# Fitting a minibinder to the loops of an arginase family protein

A site built mostly from loops poses a mixed chemical problem. Exposed backbone groups, charged side chains and nonpolar patches lie close together, and a binder must compensate for the water it displaces from polar groups. Here the site belongs to an arginase family protein from Actinomycetes, and the binder has 80 residues. None of these binders has been made or assayed; all structures and outcomes are computed.

Target: MPFHQDERLPDGALPLPGDAVTPDLPDGDLWRRLNALYDDVAGEVARRIDAGERPTVVSGDCLMALPVLAGAQRAGADPSVIWFDAHGDAHTPASSTSGYVGGMALRFALGEAPRALGLDLRPLPEERVTLVDARDLDPAEAEYLASAAIRRTTVAEAAAPEGPVVLHVDLDVIDAGELPGLLFPVSGGPSRDEVVAAVRRVLDSGQVVAFDVACPWHPGQDNDNRARLLAEITG

Starting binder: MSLEREDEELRRAREAFEEFLRRYLRERGLDPDDVRILIFRSISRSGYRAYAKTPDDYIVRGELKRDGTFRVRIDPLYVE

Structure prediction before any mutation:
């Protein structure tokens, strides 16, 4: 899905399969456009899971985890989520100073989504979330996570929780020095190879029912490395 | 080219968007104070994208195009 929120990315910004069909979004506000996109993604995810596949969705932001979770739920899974990110994505509309909804994705999965987001997603309990890395937290996020039942771990220690799992990987978890052109780069992180090994370890558990990869990067930066990275993670 | 030059281009874009946004909010009877702007080079189009939240919990999505044109959209975080 070549989108960052409701905005279509330029051709070639993501190394996607050549025959992928993507929706045209209706005119309207953010929520009307996201509701159309996310209903389409959730339906496709559910259909592929029902067919015995493990769908993999590649996109430009972490909000895509929401329709992937909803699709897994629609297919009859009661999944937990393991969430790789350099950030927390743990703002609410109240705690956010910028209003950037991409920084709220995890809290939306926990039931803090605006009512205007019409996606039929059953909120996950905090105990069903494993947050991996999250080294760059704003004070409000750190305060929330300090008391939440969300499980915290490192890339080195990451493992699939028991039961069906949705795997979410924001590629900005990779140290910014190894993946140029990230929208929100964070230095001092795990290497590319460490992240790939951890993601492959979770996939190899056999518990992942759906997988989404967020690529929050500017187009036209080191496309060969990006394509190899995605092939290694998803292959 | 130095990282300070890129930072300075972003700073100028932020200041331009802030000035435009203050006028836009005042015209609509909204308070322009305490609006924090997250700005970055656009990933979908040329130019800059900016995000802000109003005191009434609307998100502001701004675009400063390469040709100097401003566009602003305001969307509610809550519908009720």
């Amino acid at each position: 899905m070549p989108f960052h929120q409701d905005e279509r990315l330029p051709d070639g910004a993501l190394p996607l399969p050549g025959d992928a069909v993507t929706p045209d979004l209706p005119d309207g506000d953010l929520w009307r456009r996201l509701n159309a996109l996310y209903d389409d993604v959730a339906g496709e995810v559910a259909r592929r899971i029902d067919a015995g596949e493990r769908p993999t969705v590649v996109s430009g932001d972490c909000l895509m985890a929401l329709p992937v979770l909803a699709g897994a739920q629609r297919a009859g899974a009661d999944p937990s989520v393991i969430w790789f990110d350099a950030h927390g994505d743990a703002h609410t509309p109240a705690s956010s100073t910028s209003g950037y909804v991409g920084g709220m994705a995890l809290r939306f999965a926990l039931g803090e989504a605006p009512r205007a987001l019409g996606l039929d997603l059953r909120p996950l309990p905090e105990e069903r979330v494993t947050l991996v890395d999250a080294r760059d937290l704003d004070p409000a996020e750190a305060e929330y996570l300090a008391s939440a039942a969300i499980r915290r771990t490192t890339v080195a220690e990451a493992a699939a929780p028991e039961g069906p799992v949705v795997l979410h990987v924001d590629l900005d978890v990779i140290d910014a020095g190894e993946l140029p052109g990230l929208l929100f780069p964070v230095s001092g992180g795990p290497s590319r190879d460490e992240v790939v090994a951890a993601v492959r370890r979770v996939l190899d558990s056999g518990q992942v029912v759906a997988f989404d990869v967020a690529c929050p990067w500017h187009p036209g930066q080191d496309n060969d490395n990006r394509a190899r990275l995605l092939a290694e993670i998803t292959g | 080219m130095s990282l300070e030059r890129e930072d300075e281009e972003l700073r100028r874009a932020r200041e331009a968007f802030e000035e435009f946004l203050r006028r836009y909010l005042r015209e609509r009877g909204l308070d322009p104070d305490d609006v924090r702007i997250l700005i970055f080079r656009s990933i979908s189009r040329s130019g800059y994208r900016a995000y802000a939240k109003t005191p009434d919990d609307y998100i502001v999505r701004g675009e400063l195009k390469r040709d100097g044109t401003f566009r602003v959209r305001i969307d509610p975080l809550y519908v009720e």

Each candidate carries one or two replacements and is compared with the reference, the best design up to that point.

## Strands 1 and 2 and their adjoining loops

Swapped into the starting design, Y51→E is predicted to boost binding. On binder strand 2, glutamate rests against target Y100 as tyrosine did, while a salt bridge appears elsewhere, between binder R73 and target D6. The benefit may therefore be indirect. This candidate becomes the reference.

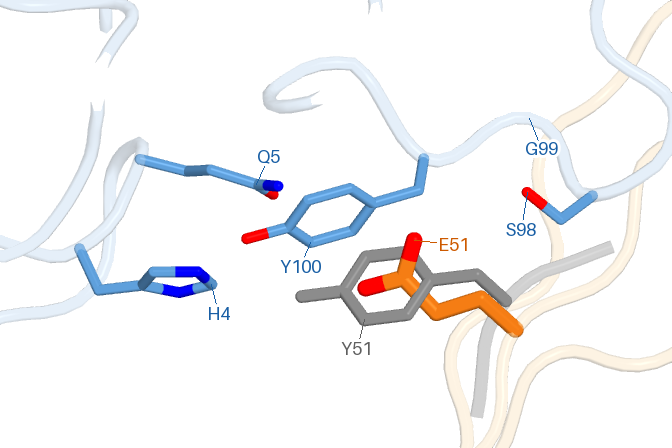
Y51→E near target Q5 and Y100, with the old side chain gray, the new one orange and target residues blue. Dashes in these pictures mark polar contacts in a single prediction; the discussion ignores those that don't recur across predictions.

With K53→R, predicted affinity falls sharply. The lysine, also on strand 2, lies against target S96 and shares a backbone hydrogen bond with target S98. Arginine keeps the positive charge, but the candidate cannot be placed reliably, so no new contacts can be read.

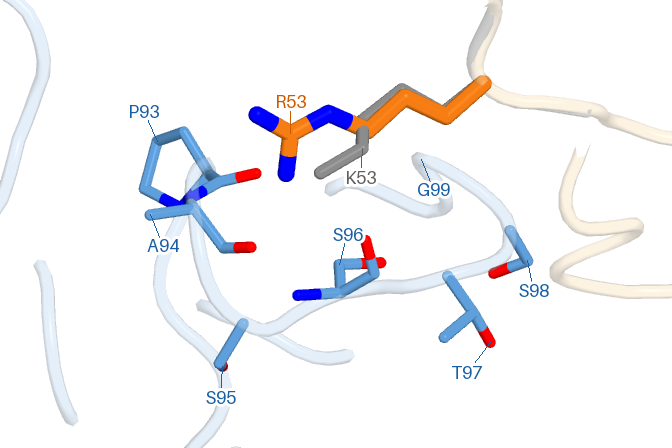
K53→R laid onto the reference pose, beside target P93 through G99.

L38→V, compared with the reference, produces looser modelled binding. From strand 1, leucine reaches target S98, Y100 and F184, whereas valine touches only S98. Valine is a carbon shorter, and losing the aromatic rings probably explains the cost.

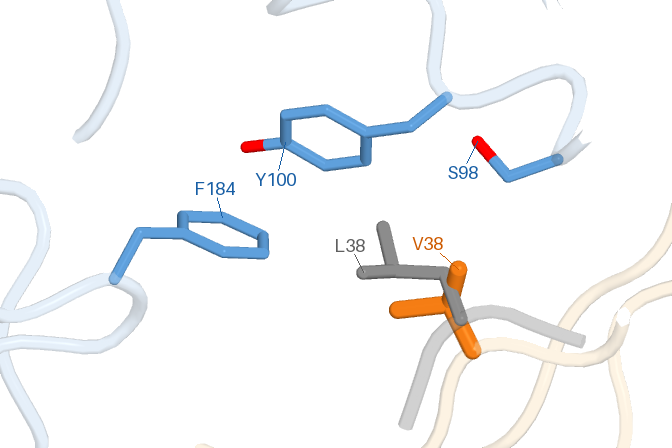
L38→V with target S98, Y100 and F184.

For I43→L, the prediction is greatly weakened binding. This loop isoleucine nestles among target H4, L9, L183 and W217. Leucine has the same size but branches farther from the backbone, which suggests that shape matters, although the candidate has no dependable pose to support that reading.

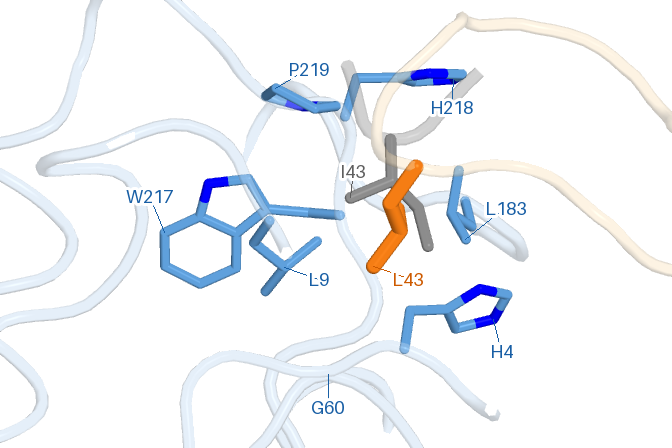
I43→L among target H4, L9, L183, W217 and H218.

For the candidate combining R36→H and E51→Y, computed affinity rises. Loop position 36 still touches target T97, position 51 still touches target Y100, and the bridge from binder R73 to target D6 disappears. Since tyrosine is restored, this new reference differs from the start only by H36, yet beats a design that already beat the start. That points to histidine as helpful, though the contacts do not show why.

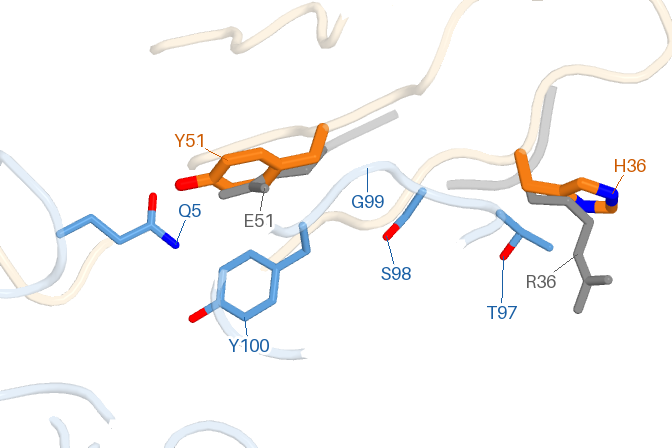
R36→H and E51→Y with target Q5, T97 and Y100.

Made in this reference, K53→R is predicted to engage the target far less strongly. Lysine here hydrogen-bonds to the backbone of target P93, A94 and S96, and arginine misses A94. Binder A52 also loses its backbone bond to target S98, and binder L38 leaves target F184. The larger group seems to disturb its neighbors, despite new contacts with target S98, P93 and D6.

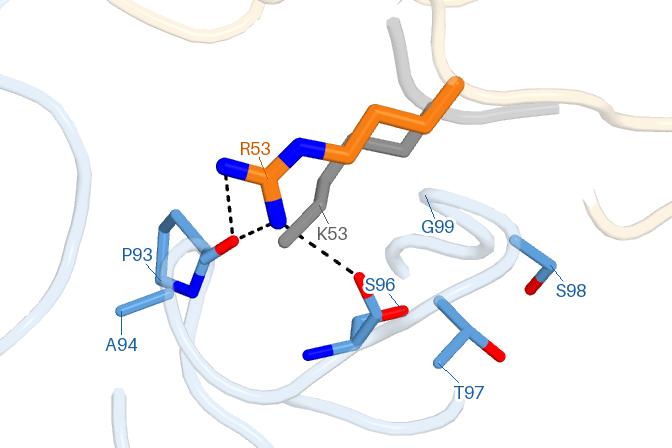
K53→R beside target P93, A94, S96 and S98.

## Around target E7 and the P93 loop

Introduced into the reference, S44→V strengthens predicted binding. This loop position trades a hydrogen bond to target E7 for packing against it. Binder R45 gains a salt bridge to E7 and binder I43 reaches target W217, while binder I59 leaves target G99. Valine may settle the loop so that its neighbors fit better. The replacement is carried forward.

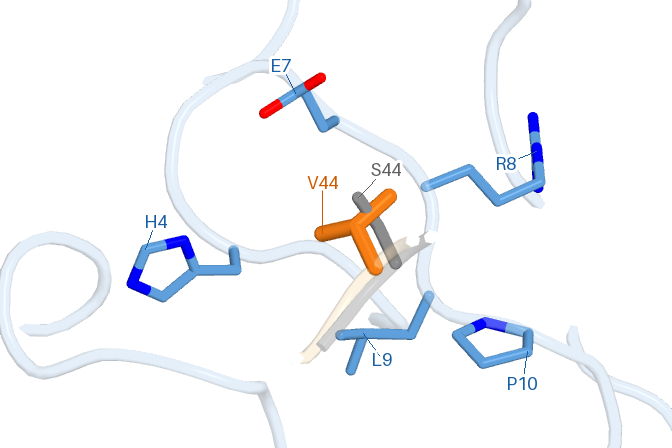
S44→V with target H4, E7, R8 and L9.

With K53→R on the V44 background, computed affinity falls. Arginine keeps all of lysine's hydrogen-bond partners and adds packing against target S98, so the contacts do not explain the loss. Its broad, flat guanidinium group may suit this loop less well than lysine's compact ammonium group.

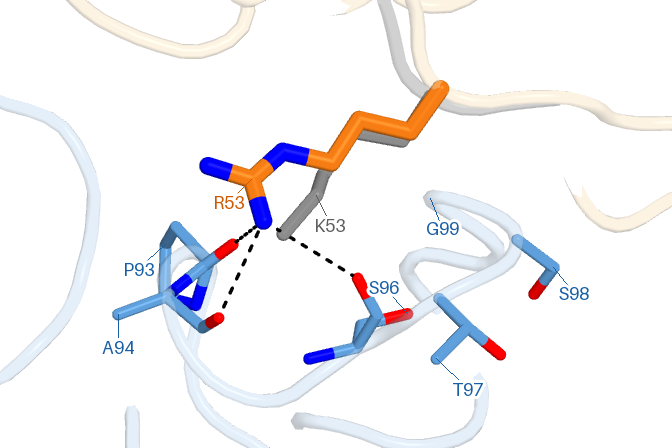
K53→R facing target P93, A94, S96 and S98.

D34→E produces modelled binding about equivalent to the reference. Neither acid makes a lasting target contact from this binder loop, so the extra methylene presumably has little to act on. D34 stays.

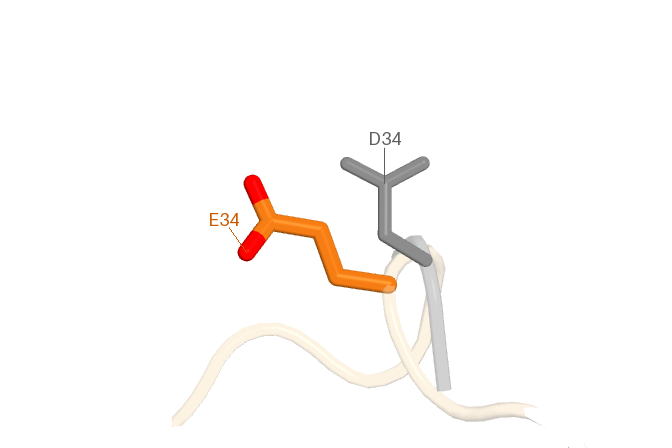
D34→E, with no target residue near enough to draw.

For K53→R together with V79→P, the prediction is weakened binding. Arginine again keeps the hydrogen bonds and leans on target S98. In the binder's tail, proline meets target W31 and A116 where valine met P93, while binder R61 and P76 lose their packing on target L30 and W31, respectively. Arginine alone is already unfavorable, so proline's own effect is unclear.

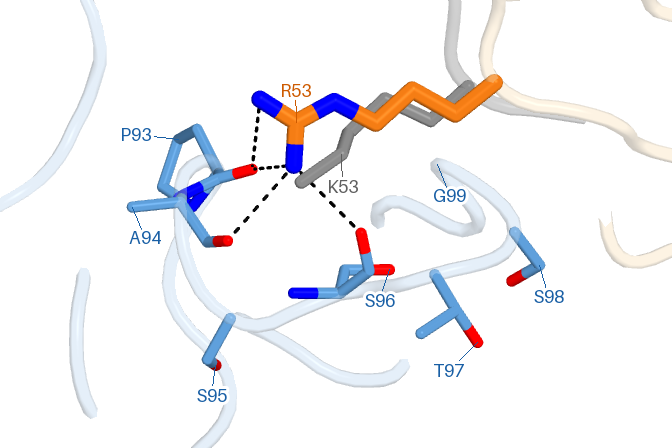
K53→R, from the candidate also carrying V79→P, beside target P93 through G99.

For the K53→T candidate, expected affinity falls. Threonine hydrogen-bonds to the backbone of target T97 but gives up the bonds to P93, A94, S96 and S98. It is probably too short to reach the backbone oxygens that accept hydrogen bonds from lysine's tip.

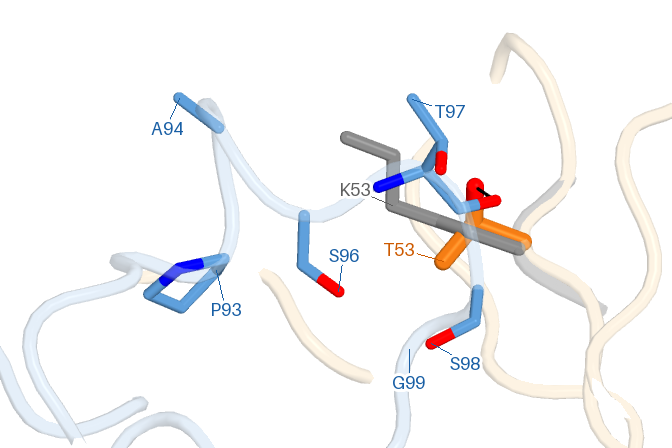
K53→T with target P93, A94, S96 and T97.

The A50→L candidate is predicted to engage the target about as strongly as the reference does. Although position 50 lies on strand 2, neither side chain steadily touches the target, so the added nonpolar bulk apparently finds no partner there. A50 is retained.

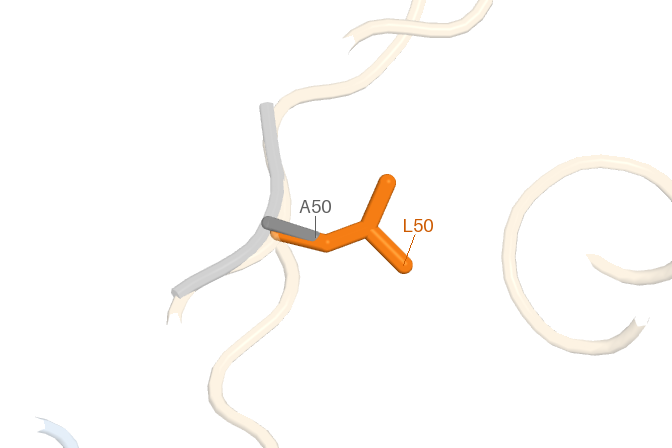
A50→L, with no target residue within drawing range.

Swapped into the reference, H36→Q leaves computed binding essentially unaltered. Glutamine rests on target T97 just as histidine does, suggesting that either medium-sized polar side chain can serve. The reference keeps H36.

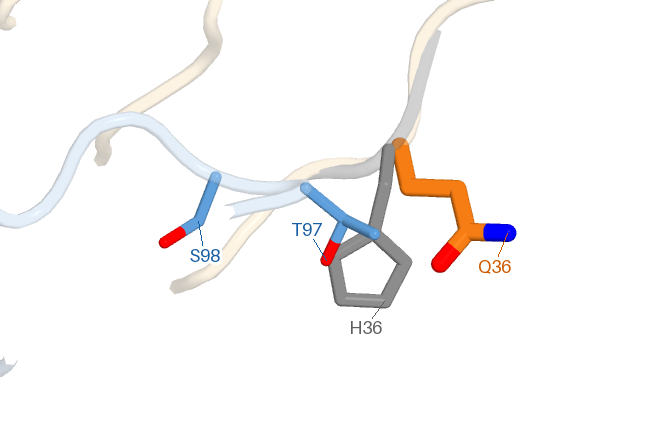
H36→Q next to target T97 and S98.

## The binder's C-terminal strands and tail

With P76→F, predicted affinity drops steeply. On strand 4, proline both lies against target W31 and hydrogen-bonds to it through the backbone. Phenylalanine loses these interactions and only grazes target D29. Proline's small, rigid ring probably holds a geometry that a large aromatic side chain cannot reproduce.

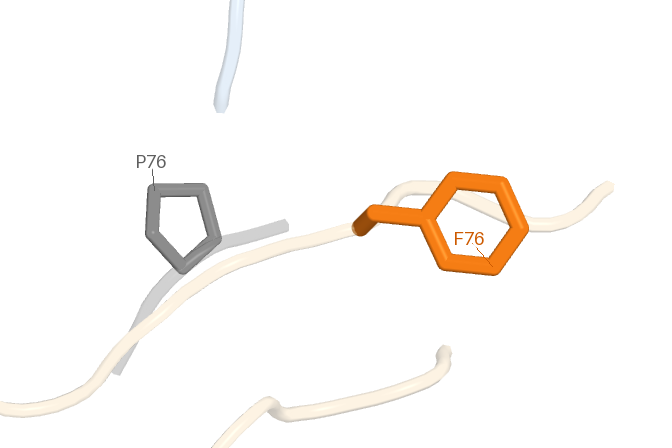
P76→F, with the old binder laid onto the new pose and no target residue close enough to show.

E80→P, set against the reference, gives roughly equivalent predicted binding. The terminal glutamate forms a salt bridge with target R115 in the starting design but only brushes it in the current reference. Proline makes no lasting contact, so little appears to be lost or gained. E80 stays.

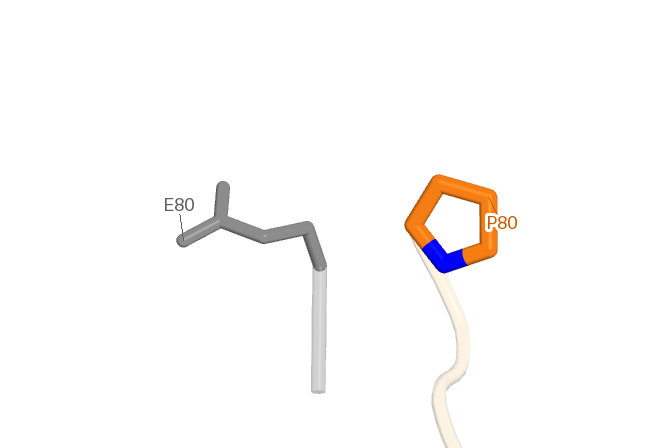
E80→P, with the old binder overlaid on the new pose and no target residue near enough to draw.

For K53→R paired with L64→F, the computed verdict is weaker binding. Arginine retains lysine's hydrogen-bond partners and presses against target A94. Position 64, on strand 3, has no steady target contact before or after. The loss is consistent with arginine's effect alone, but the contribution of F64 is not isolated.

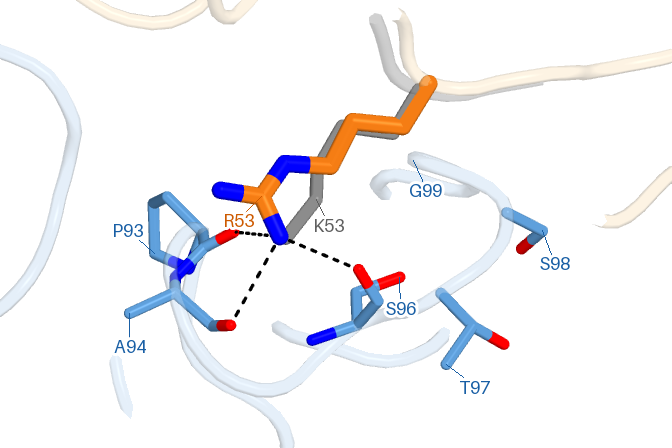
K53→R, from the candidate also carrying L64→F, near target P93, A94, S96 and S98.

## Around target F184 and H218

For the F40→W candidate, modelled affinity falls. Both rings reach from strand 1 to target Y100, L183 and F184. With tryptophan, however, binder R41 loses target H218 and binder I43 loses target W217, although binder I59 gains target G99. The larger ring may displace the adjoining loop while keeping its own partners.

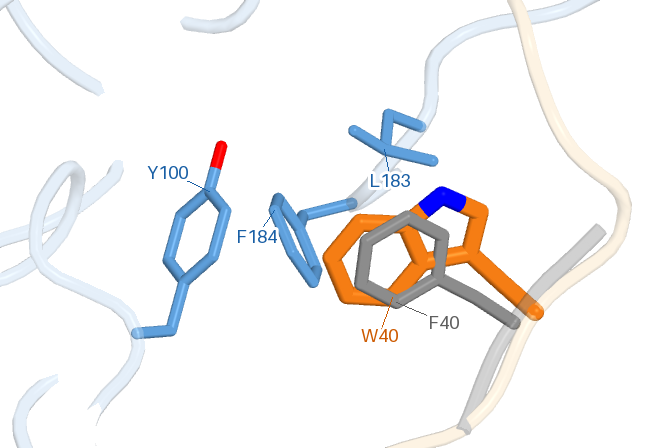
F40→W against target Y100, L183 and F184.

The S42→A candidate is expected to engage the target less strongly than the reference. The loop serine scarcely meets target H218, whereas alanine forms a backbone hydrogen bond to it. Farther away, binder Y78 gains contacts with target W31, P114 and A116, and binder P76 loses its packing on W31. That loss may matter, but the contacts offer no clear explanation.

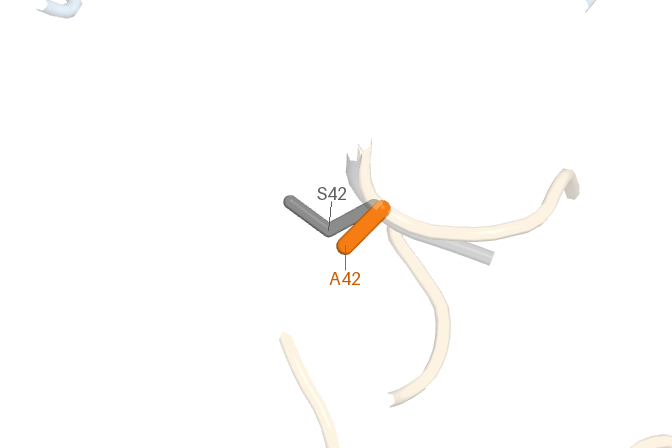
S42→A, with no target residue close enough to appear.

## The whole interface

The best design carries R36→H and S44→V, with tyrosine back at position 51. It is predicted to bind far better than the start, and its interface is modelled with confidence.

Final binder: MSLEREDEELRRAREAFEEFLRRYLRERGLDPDDVHILIFRSIVRSGYRAYAKTPDDYIVRGELKRDGTFRVRIDPLYVE

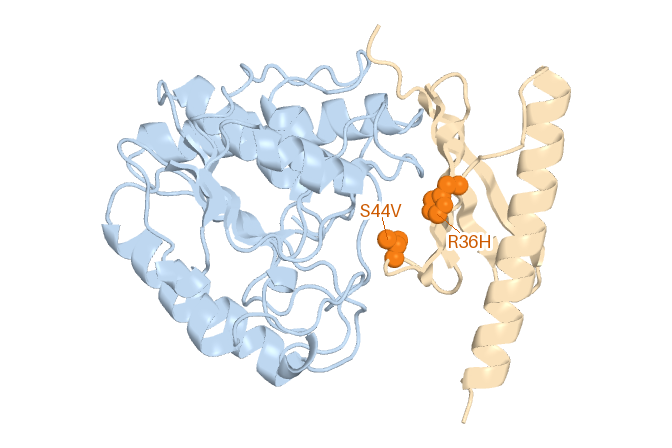
The final complex, with the target pale blue, the binder pale orange and side chains that differ from the start as orange spheres.

The predictions favor a closely fitted nonpolar center. Binder L38 and F40 cover target Y100 and F184, and binder I43 sits among target L9, L183 and W217. Even conservative replacements fare worse here: a shorter side chain at 38, a larger ring at 40 or different branching at 43.

At the target's P93 loop, they favor lysine at binder position 53, bonding to exposed backbone, with the main chain of binder A52 and K53 paired to target S98. Threonine is unfavorable there, as is arginine in every background tried. At target W31, they favor binder P76 over a bulky phenylalanine.

Around these anchors, the models prefer valine to serine at binder position 44, with binder R45 and R49 pairing with target E7, and histidine or glutamine at 36 against target T97. Position 51 can meet target Y100 as tyrosine or glutamate, and the replacements tried at 34, 50 and 80 make little difference. Overall, the predictions favor preserving the shapes of L38, F40, I43, K53 and P76, avoiding substitutes that merely share their charge or hydrophobicity, and seeking gains in the loop positions beside them.